Variants of an antibody Fv against a putative Se/S carrier protein

The target is a putative Se/S carrier protein-like domain-containing protein from Eubacteriales.

Target sequence: MERKYMKDNYYIAVFQSRNHSVQLYQYLSRQKYTQYELISTPCRIKAGCSYSIKFTDIKDYDLLKNIADKSNKNIYALYEVTRQNGKRVLNKLDI

Starting Fv, with VH and VL each numbered sequentially: VH: EVQLVQSGAEVKKPGSSVKVSCKASGYTFTDYNMHWVRQAPGQGLEWIGEIDPEDGDTNYNQKFKDRATLTVDKSTSTAYMELSSLRSEDTAVYYCARWGDTDDDYSVFDIWGQGTLVTVSS VL: DIQMTQSPSSVSASVGDRVTITCKASQGVSSQLAWYQQKPGKSPKLLIYADGNRASGVPSRFSDSGSGTDFTLTISSLQPEDFATYFCQQEILLPITFGGGTKVEIK

Folding the sequences together gives this model.
């Protein structure tokens, strides 16, 4: 997918629980999976203080989903993020 | 213009309750959580809780869980914070603050109300 | 709860001085730390947020450094409008917690 290599294109995995996102990120970081970043969940998806896991290559989703499922930290939604006129545009993906 | 305008100062007796309002304008009220933070005179900031104005879902600082109630009125774009069983140590300036997105991957308190002084004295 | 310990509680400085303020979290907050400025009688104003990003309109003399548990706000050349109280804040875990504040006063 051409857009996975653009600086402004990335993906975010959204979790139901803030604790799940943070705990999963901490595990990924300890295991040296550096392709994953912890970011704030965009307010348009969930208006509260919440976190999502960012990655730039869609191929990294399968590893993330496998680890999340094994630890019962299920991914609620997956979005592709692009930019139009400097603003983030969120496109929900089928999972 | 995005604004949060709070109700005026209040003087309360111990044991009573106070309800502070925070009227939002210039944005879609239900898109952003509203937070409440207080500051006692000469002290730091203390988070009370947050409310999702779309569905009324709340998170409270455990310190305030039994005494604080956060509500919204979607029709007037107004958030409310009620604190019951007031004590002298509840004397503080109470702020509402919007939790909003930046242009990057982070969210912040981007808009603050002007503050409401609540004085608790006999 | 994540305790945020700020130091010093106050500093006396002159215009042109470099001022550093430290903030220590009781556990790691990644890079999810914000700094606020507050002048007497006013609400807090965001200066710096996660990953050292300056909020819109904040002068470049304000910067932060650090990660994990230890963070430093630097004012590289203090200006008259910078005499205020500064707070750090974490939001990675609820409850959101703030540092106790650092008052920057004219010497």
């Amino acid at each position: 997918m051409e857009r996975k290599y653009m600086k402004d294109n990335y993906y975010i995995a959204v979790f139901q629980s803030r604790n799940h996102s943070v705990q999963l990120y901490q595990y990924l970081s300890r295991q040296k999976y550096t392709q994953y970043e912890l970011i704030s969940t965009p307010c348009r998806i969930k208006a509260g203080c919440s976190y999502s896991i960012k990655f730039t290559d869609i191929k990294d989703y399968d590893l993330l989903k496998n680890i999340a499922d094994k630890s019962n930290k299920n991914i609620y939604a997956l979005y592709e993020v692009t930019r139009q006129n400097g603003k983030r545009v969120l496109n929900k993906l089928d999972i | 213009e995005v604004q949060l305008v709070q109700s005026g100062a209040e003087v309360k007796k111990p044991g009573s309750s106070v309800k502070v309002s925070c009227k939002a304008s210039g944005y879609t009220f239900t898109d952003y959580n509203m937070h409440w933070v207080r500051q006692a005179p000469g002290q730091g900031l203390e988070w009370i809780g947050e409310i999702d104005p779309e569905d009324g879902d709340t998170n409270y600082n455990q310190k305030f869980k039994d005494r604080a109630t956060l509500t919204v009125d979607k029709s007037t774009s107004t958030a409310y914070m009620e604190l019951s069983s007031l004590r002298s140590e509840d004397t503080a300036v109470y702020y509402c603050a919007r939790w909003g997105d930046t242009d990057d991957d982070y969210s912040v308190f981007d808009i603050w109300g002007q503050g409401t002084l609540v004085t608790v004295s006999s | 709860d994540i305790q945020m310990t700020q130091s010093p509680s106050s500093v006396s400085a002159s215009v042109g001085d470099r001022v550093t303020i430290t903030c220590k979290a009781s556990q790691g907050v990644s890079s999810q730390l914000a700094w606020y400025q507050q002048k007497p009688g006013k609400s807090p104003k965001l200066l710096i947020y996660a990953d050292g990003n300056r909020a819109s309109g904040v002068p470049s003399r304000f910067s932060d450094s650090g990660s994990g548990t230890d963070f430093t706000l630097t004012i590289s050349s203090l200006q008259p409008e910078d005499f205020a109280t500064y707070f750090c804040q974490q939001e990675i875990l609820l409850p959101i917690t703030f540092g106790g504040g650092t008052k920057v006063e004219i010497k």

All structures and binding effects here are computed rather than measured, and they may be mistaken.

What happens if we change VH aspartate 105 to proline and VL isoleucine 92 to valine? Asp105, in CDR-H3, forms salt bridges with target Lys54 and Arg88 and hydrogen bonds with Tyr10 and Ser40. Ile92, in CDR-L3, rests against target Val22, Leu38 and Tyr51. Predicted affinity falls sharply, so the start remains the parent, the design we build on. No reliable pose emerges. Proline lacks both the charge and a backbone NH, a plausible cause, though valine may contribute.

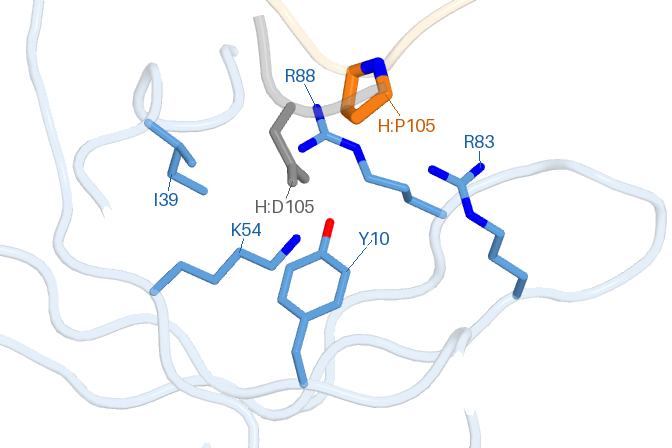
VH aspartate 105 to proline, overlaid on the parent's pose, with the old side chain gray, the new one orange and target residues, including Tyr10, Lys54 and Arg88, blue. In every panel, a dashed line is a polar contact in that particular model; the text counts only contacts that most of the models share.

Suppose we change VH aspartate 105 to tryptophan and VH tryptophan 99 to threonine, where the old CDR-H3 ring touches target Cys49? This variant is expected to be a much weaker binder. Its placement is uncertain, but a bulky neutral ring cannot replace salt bridges.

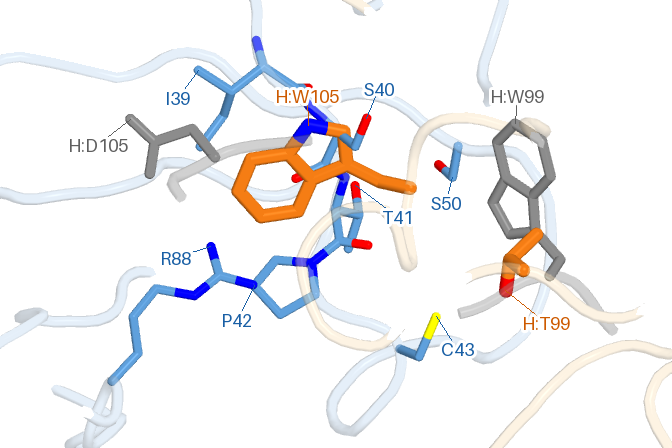
VH aspartate 105 to tryptophan and tryptophan 99 to threonine on the parent's pose, near target Ile39, Cys43 and Arg88.

How about VH aspartate 101 to tyrosine with VH aspartate 105 to tyrosine? Asp101 lies against target Pro42 and Cys43, bonds to the Cys43 backbone and also pairs with Arg88. Predicted affinity is far lower. No dependable complex results, perhaps because target Arg88 loses both acidic partners.

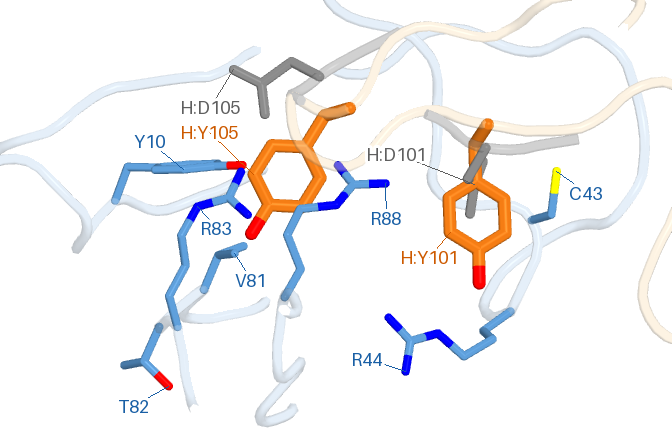
VH aspartates 101 and 105 to tyrosine on the parent's pose, near target Tyr10, Cys43 and Arg88.

What of VL glutamate 91 to asparagine and VL leucine 93 to isoleucine, both in CDR-L3? Glu91 hydrogen bonds through its backbone to target Arg18 and Tyr51, while Leu93 grazes Arg18 and Asn19. The variant is predicted to bind more tightly and becomes the parent. Asn91 keeps the backbone bonds, adds a side-chain bond to target Tyr51 and contacts Cys49. Ile93 stays peripheral, so the contacts point to the shorter, neutral amide, although neither change is tested alone.

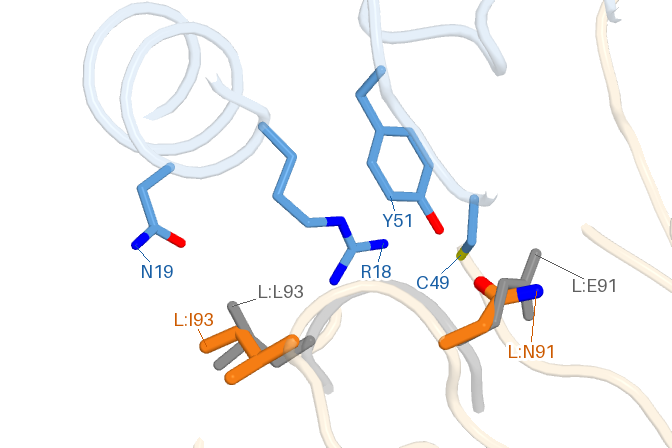
VL glutamate 91 to asparagine and leucine 93 to isoleucine, with target Arg18, Asn19, Cys49 and Tyr51.

How does this parent respond to changing VH tryptophan 99 to threonine and VH aspartate 105 to methionine? The ring still meets target Cys49, and the acid still pairs with Lys54 and Arg88. It is predicted to bind far more weakly, with no trustworthy pose. Methionine's flexibility probably cannot make up for the missing charge.

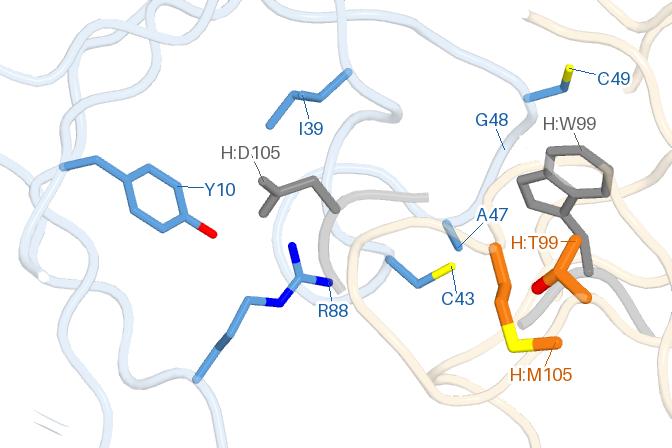
VH aspartate 105 to methionine and tryptophan 99 to threonine on the parent's pose, near target Tyr10, Cys49 and Arg88.

What if VH changes asparagine 33 to valine, tryptophan 99 to leucine and aspartate 104 to tyrosine? Asn33, in CDR-H1, lies along target Ala47 and Gly48, Trp99 meets Cys49, and Asp104 only brushes Arg83 and Arg88. Predicted affinity falls steeply. Without a reliable structure, the contacts cannot tell us which change matters.

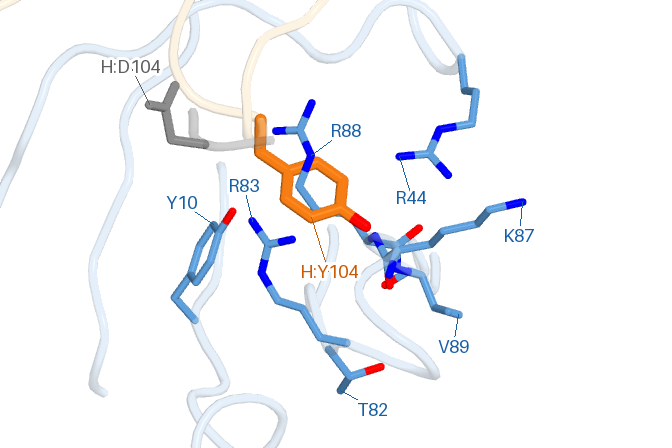
VH aspartate 104 to tyrosine on the parent's pose, near target Arg83, Lys87 and Arg88.

Where do VH asparagine 33 to glutamine, VH aspartate 104 to proline and VL isoleucine 93 to serine lead? Of these, only Asn33 makes close contact, including a backbone bond to target Ala47. The result is expected to be a far weaker binder, and its pose is unresolved. Proline might distort CDR-H3, but that is conjecture.

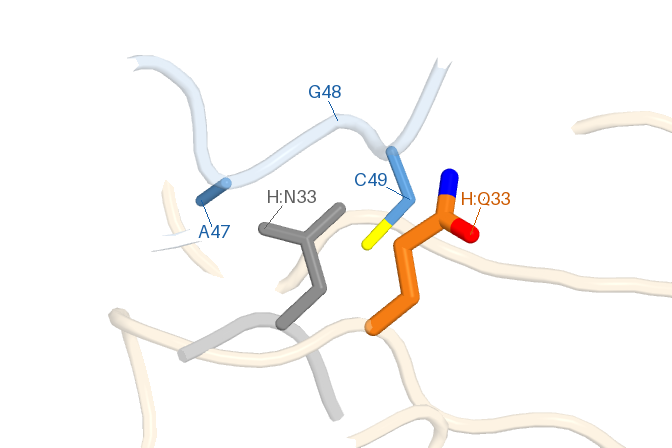
VH asparagine 33 to glutamine, with target Ala47, Gly48 and Cys49.

What would you expect from VH asparagine 33 to tyrosine, VL glycine 52 to serine and VL isoleucine 92 to aspartate? Asn33 adjoins target Ala47, Gly52 in CDR-L2 has no consistent contact, and Ile92 meets target Val22 and Tyr51. Predicted affinity is much lower. The complex is poorly defined, though placing a charge against that nonpolar patch is likely costly.

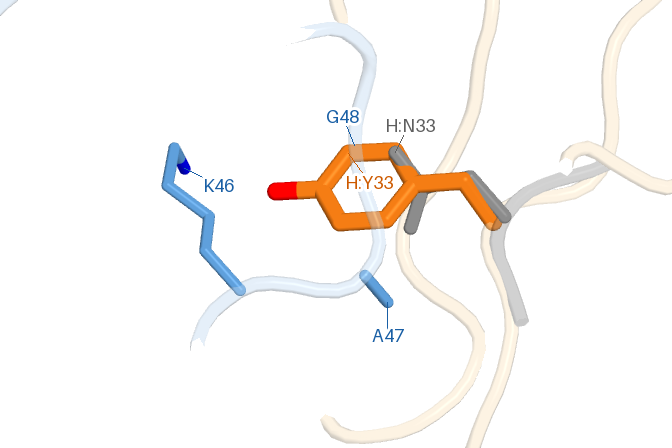
VH asparagine 33 to tyrosine on the parent's pose, near target Lys46, Ala47 and Gly48.

And positive charges, with VH tryptophan 99 to lysine and VH aspartate 105 to arginine, replacing the partners of target Cys49, Lys54 and Arg88? Binding is predicted to be far weaker. No firm pose is found, and repulsion from the target's basic residues is a reasonable suspicion.

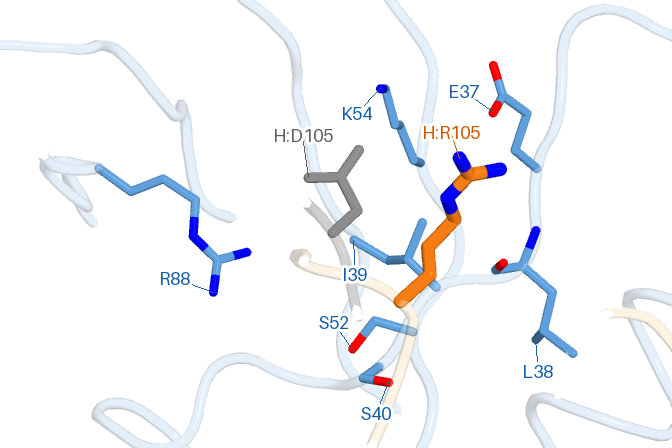
VH aspartate 105 to arginine on the parent's pose, near target Ile39, Lys54 and Arg88.

What follows from VH threonine 102 to proline and VL isoleucine 92 to tyrosine? Thr102 skims target Arg88, and Ile92 sits against Val22 and Tyr51. Predicted affinity falls a long way. With the placement in doubt, either a constrained CDR-H3 or the larger ring could be responsible.

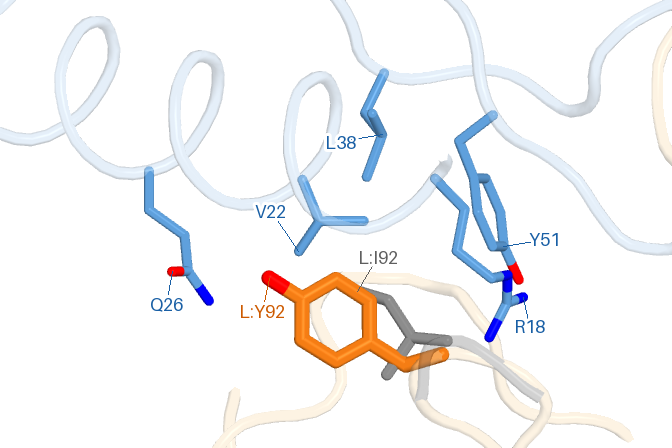
VL isoleucine 92 to tyrosine on the parent's pose, near target Val22, Gln26 and Tyr51.

What if VL isoleucine 92 to tyrosine comes instead with VL asparagine 91 to phenylalanine and VH tryptophan 99 to tyrosine? Asn91 bonds to target Arg18 and Tyr51 and, like Trp99, touches Cys49. This variant is predicted to bind more weakly than the parent. VH Tyr99 retains target Cys49, and VL Tyr92 contacts Val22 and Leu38 and bonds to Gln26. However, both backbone bonds to target Arg18 vanish, as does the side-chain bond to Tyr51, which may outweigh the gains.

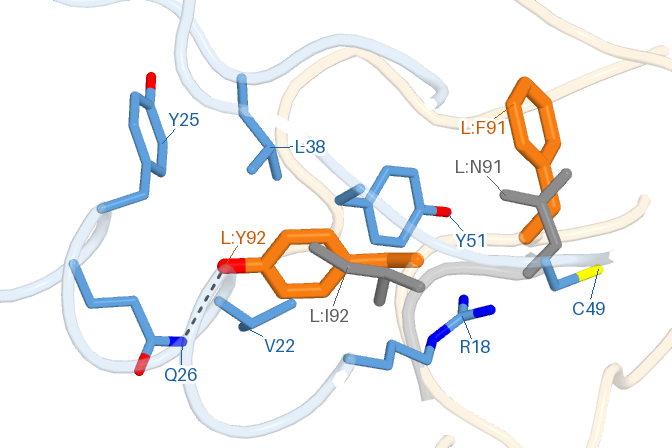
VL isoleucine 92 to tyrosine and asparagine 91 to phenylalanine, with target Arg18, Val22, Gln26 and Tyr51.

How do VH aspartate 31 to glutamate, VH serine 107 to glycine and VL isoleucine 93 to phenylalanine fare? The Ser107 backbone bonds to target Ser40, while the other two hardly reach the target. Predicted affinity is lower. Phe93 gains contact with target Val22, but the Ser40 bond is lost, along with one from VL Gln32 to the target's Leu38 backbone. Glycine may loosen CDR-H3.

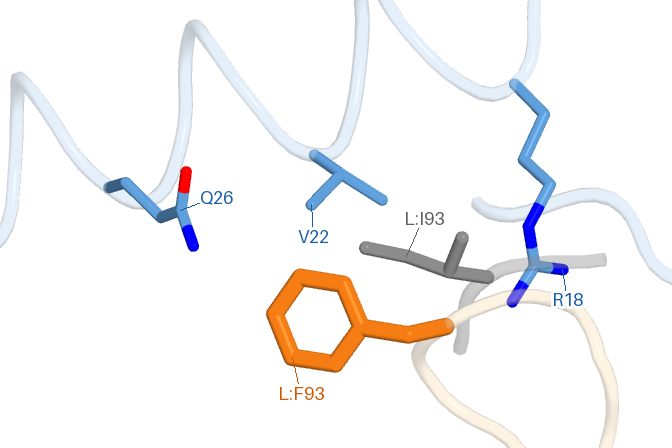
VL isoleucine 93 to phenylalanine, with target Arg18, Val22 and Gln26.

Suppose VH serine 107 to glycine is paired with VL asparagine 91 to serine, altering partners of target Ser40 and Tyr51? We get what is expected to be a weaker binder. Ser91 holds target Tyr51 but loses Arg18 and Cys49, VL Ile92 leaves Val22, and the Ser40 bond disappears again. New bonds from VH Thr102 and Asp103 to target Arg88 apparently do not compensate.

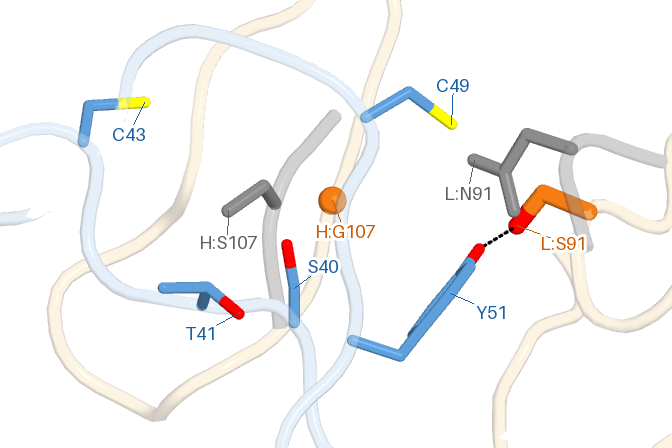
VL asparagine 91 to serine and VH serine 107 to glycine, with target Ser40, Cys49 and Tyr51.

What about VH aspartate 101 to leucine and VH aspartate 105 to threonine, modestly sized replacements for the acids at target Arg88? Predicted affinity falls greatly, and no convincing pose appears. Since tyrosines at this pair fare similarly, lost charge seems a better explanation than bulk.

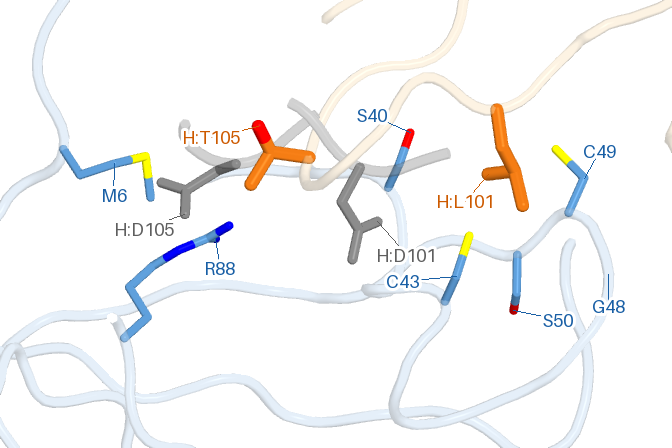
VH aspartate 105 to threonine and aspartate 101 to leucine on the parent's pose, near target Ser40, Cys43 and Arg88.

What comes of VH tyrosine 32 to asparagine, VH asparagine 33 to tyrosine and VL isoleucine 92 to leucine? Tyr32 leans on target Cys43, Asn33 on Ala47 and Gly48, and Ile92 on Val22 and Tyr51. Predicted affinity rises, and all three changes pass to the new parent. Leu92 preserves the isoleucine's contacts, Asn32 scarcely reaches target Cys43, Tyr33 keeps only Gly48, and VH His35 now meets Cys49. These contacts do not clearly explain the gain. Notice that Tyr33 also appeared in a variant with much lower predicted affinity, so a combination says little about any one member.

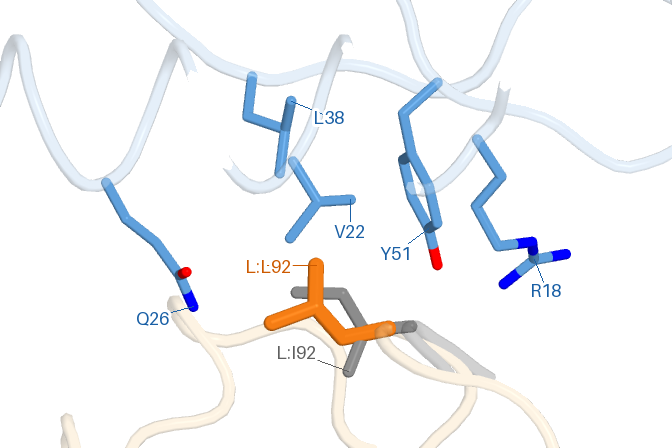
VL isoleucine 92 to leucine, with target Arg18, Val22 and Tyr51.

How about VL serine 30 to asparagine and VL leucine 94 to phenylalanine? Ser30, in CDR-L1, grazes target Tyr25 and Leu38, and Leu94 lies against Arg18. Predicted affinity is about the same, and the parent stays. Asn30 meets target Tyr25 and Phe94 adds Cys49, yet the extra contacts bring no evident benefit.

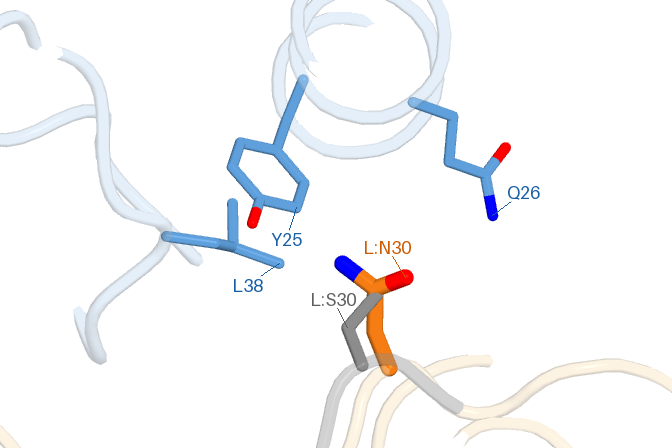
VL serine 30 to asparagine, with target Tyr25, Gln26 and Leu38.

What if we change VH tyrosine 33 to asparagine, where the ring touches target Gly48, and VL serine 30 to phenylalanine, at the edge of target Tyr25? The variant is expected to be a stronger binder and becomes the parent. Phe30 settles against the target's helical Tyr25 and Gln26, while Asn33 makes no lasting contact. An aromatic ring plausibly covers surface that serine cannot, though the two changes are not separated.

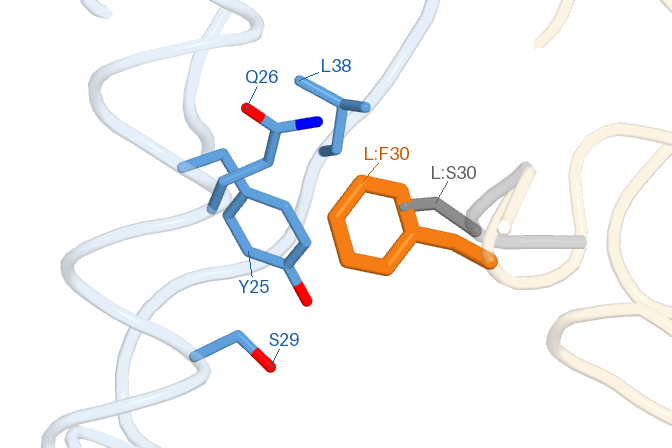
VL serine 30 to phenylalanine, with target Tyr25, Gln26, Ser29 and Leu38.

What do VH aspartate 104 to glutamine and VL leucine 94 to isoleucine do? Asp104 lightly touches target Arg83 and Arg88, and Leu94 rests on Arg18. Predicted affinity holds roughly level, and neither change is kept. Ile94 maintains its contact and Gln104 stays marginal, suggesting that this particular acid contributes little.

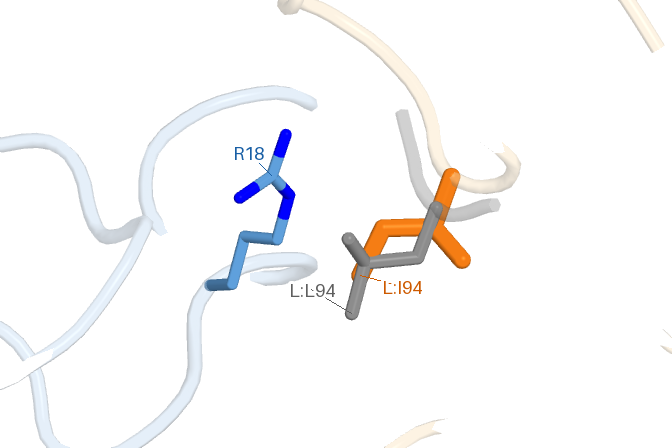
VL leucine 94 to isoleucine, with target Arg18.

The best design overall carries VH tyrosine 32 to asparagine and, in VL, serine 30 to phenylalanine, glutamate 91 to asparagine, isoleucine 92 to leucine and leucine 93 to isoleucine. It is predicted to bind far more tightly than the start, with a confidently modelled interface.

Its sequence: VH: EVQLVQSGAEVKKPGSSVKVSCKASGYTFTDNNMHWVRQAPGQGLEWIGEIDPEDGDTNYNQKFKDRATLTVDKSTSTAYMELSSLRSEDTAVYYCARWGDTDDDYSVFDIWGQGTLVTVSS VL: DIQMTQSPSSVSASVGDRVTITCKASQGVFSQLAWYQQKPGKSPKLLIYADGNRASGVPSRFSDSGSGTDFTLTISSLQPEDFATYFCQQNLILPITFGGGTKVEIK

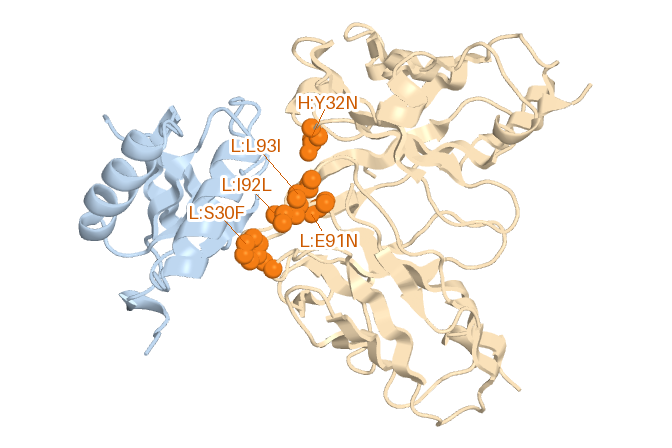
The whole final complex, with the target pale blue, the binder pale orange and side chains that differ from the start as orange spheres.

So what does this target want? The predictions favor aspartates at VH 101 and 105, both facing target Arg88 and the latter also Lys54 and Tyr10, with VH Ser107 holding a backbone bond to target Ser40. In VL they favor a small amide at 91 for target Tyr51, an aliphatic residue at 92 against Val22 and Tyr51, an aromatic ring at 30 against Tyr25 and Gln26, and a hydrophobic residue at 94 beside Arg18.

They disfavor replacing those two acids, putting glycine at VH 107, placing aspartate or tyrosine at VL 92, and giving up the CDR-L3 backbone bonds to target Arg18. Because every variant combines changes, each preference is an inference, and the best supported is to keep VH Asp105.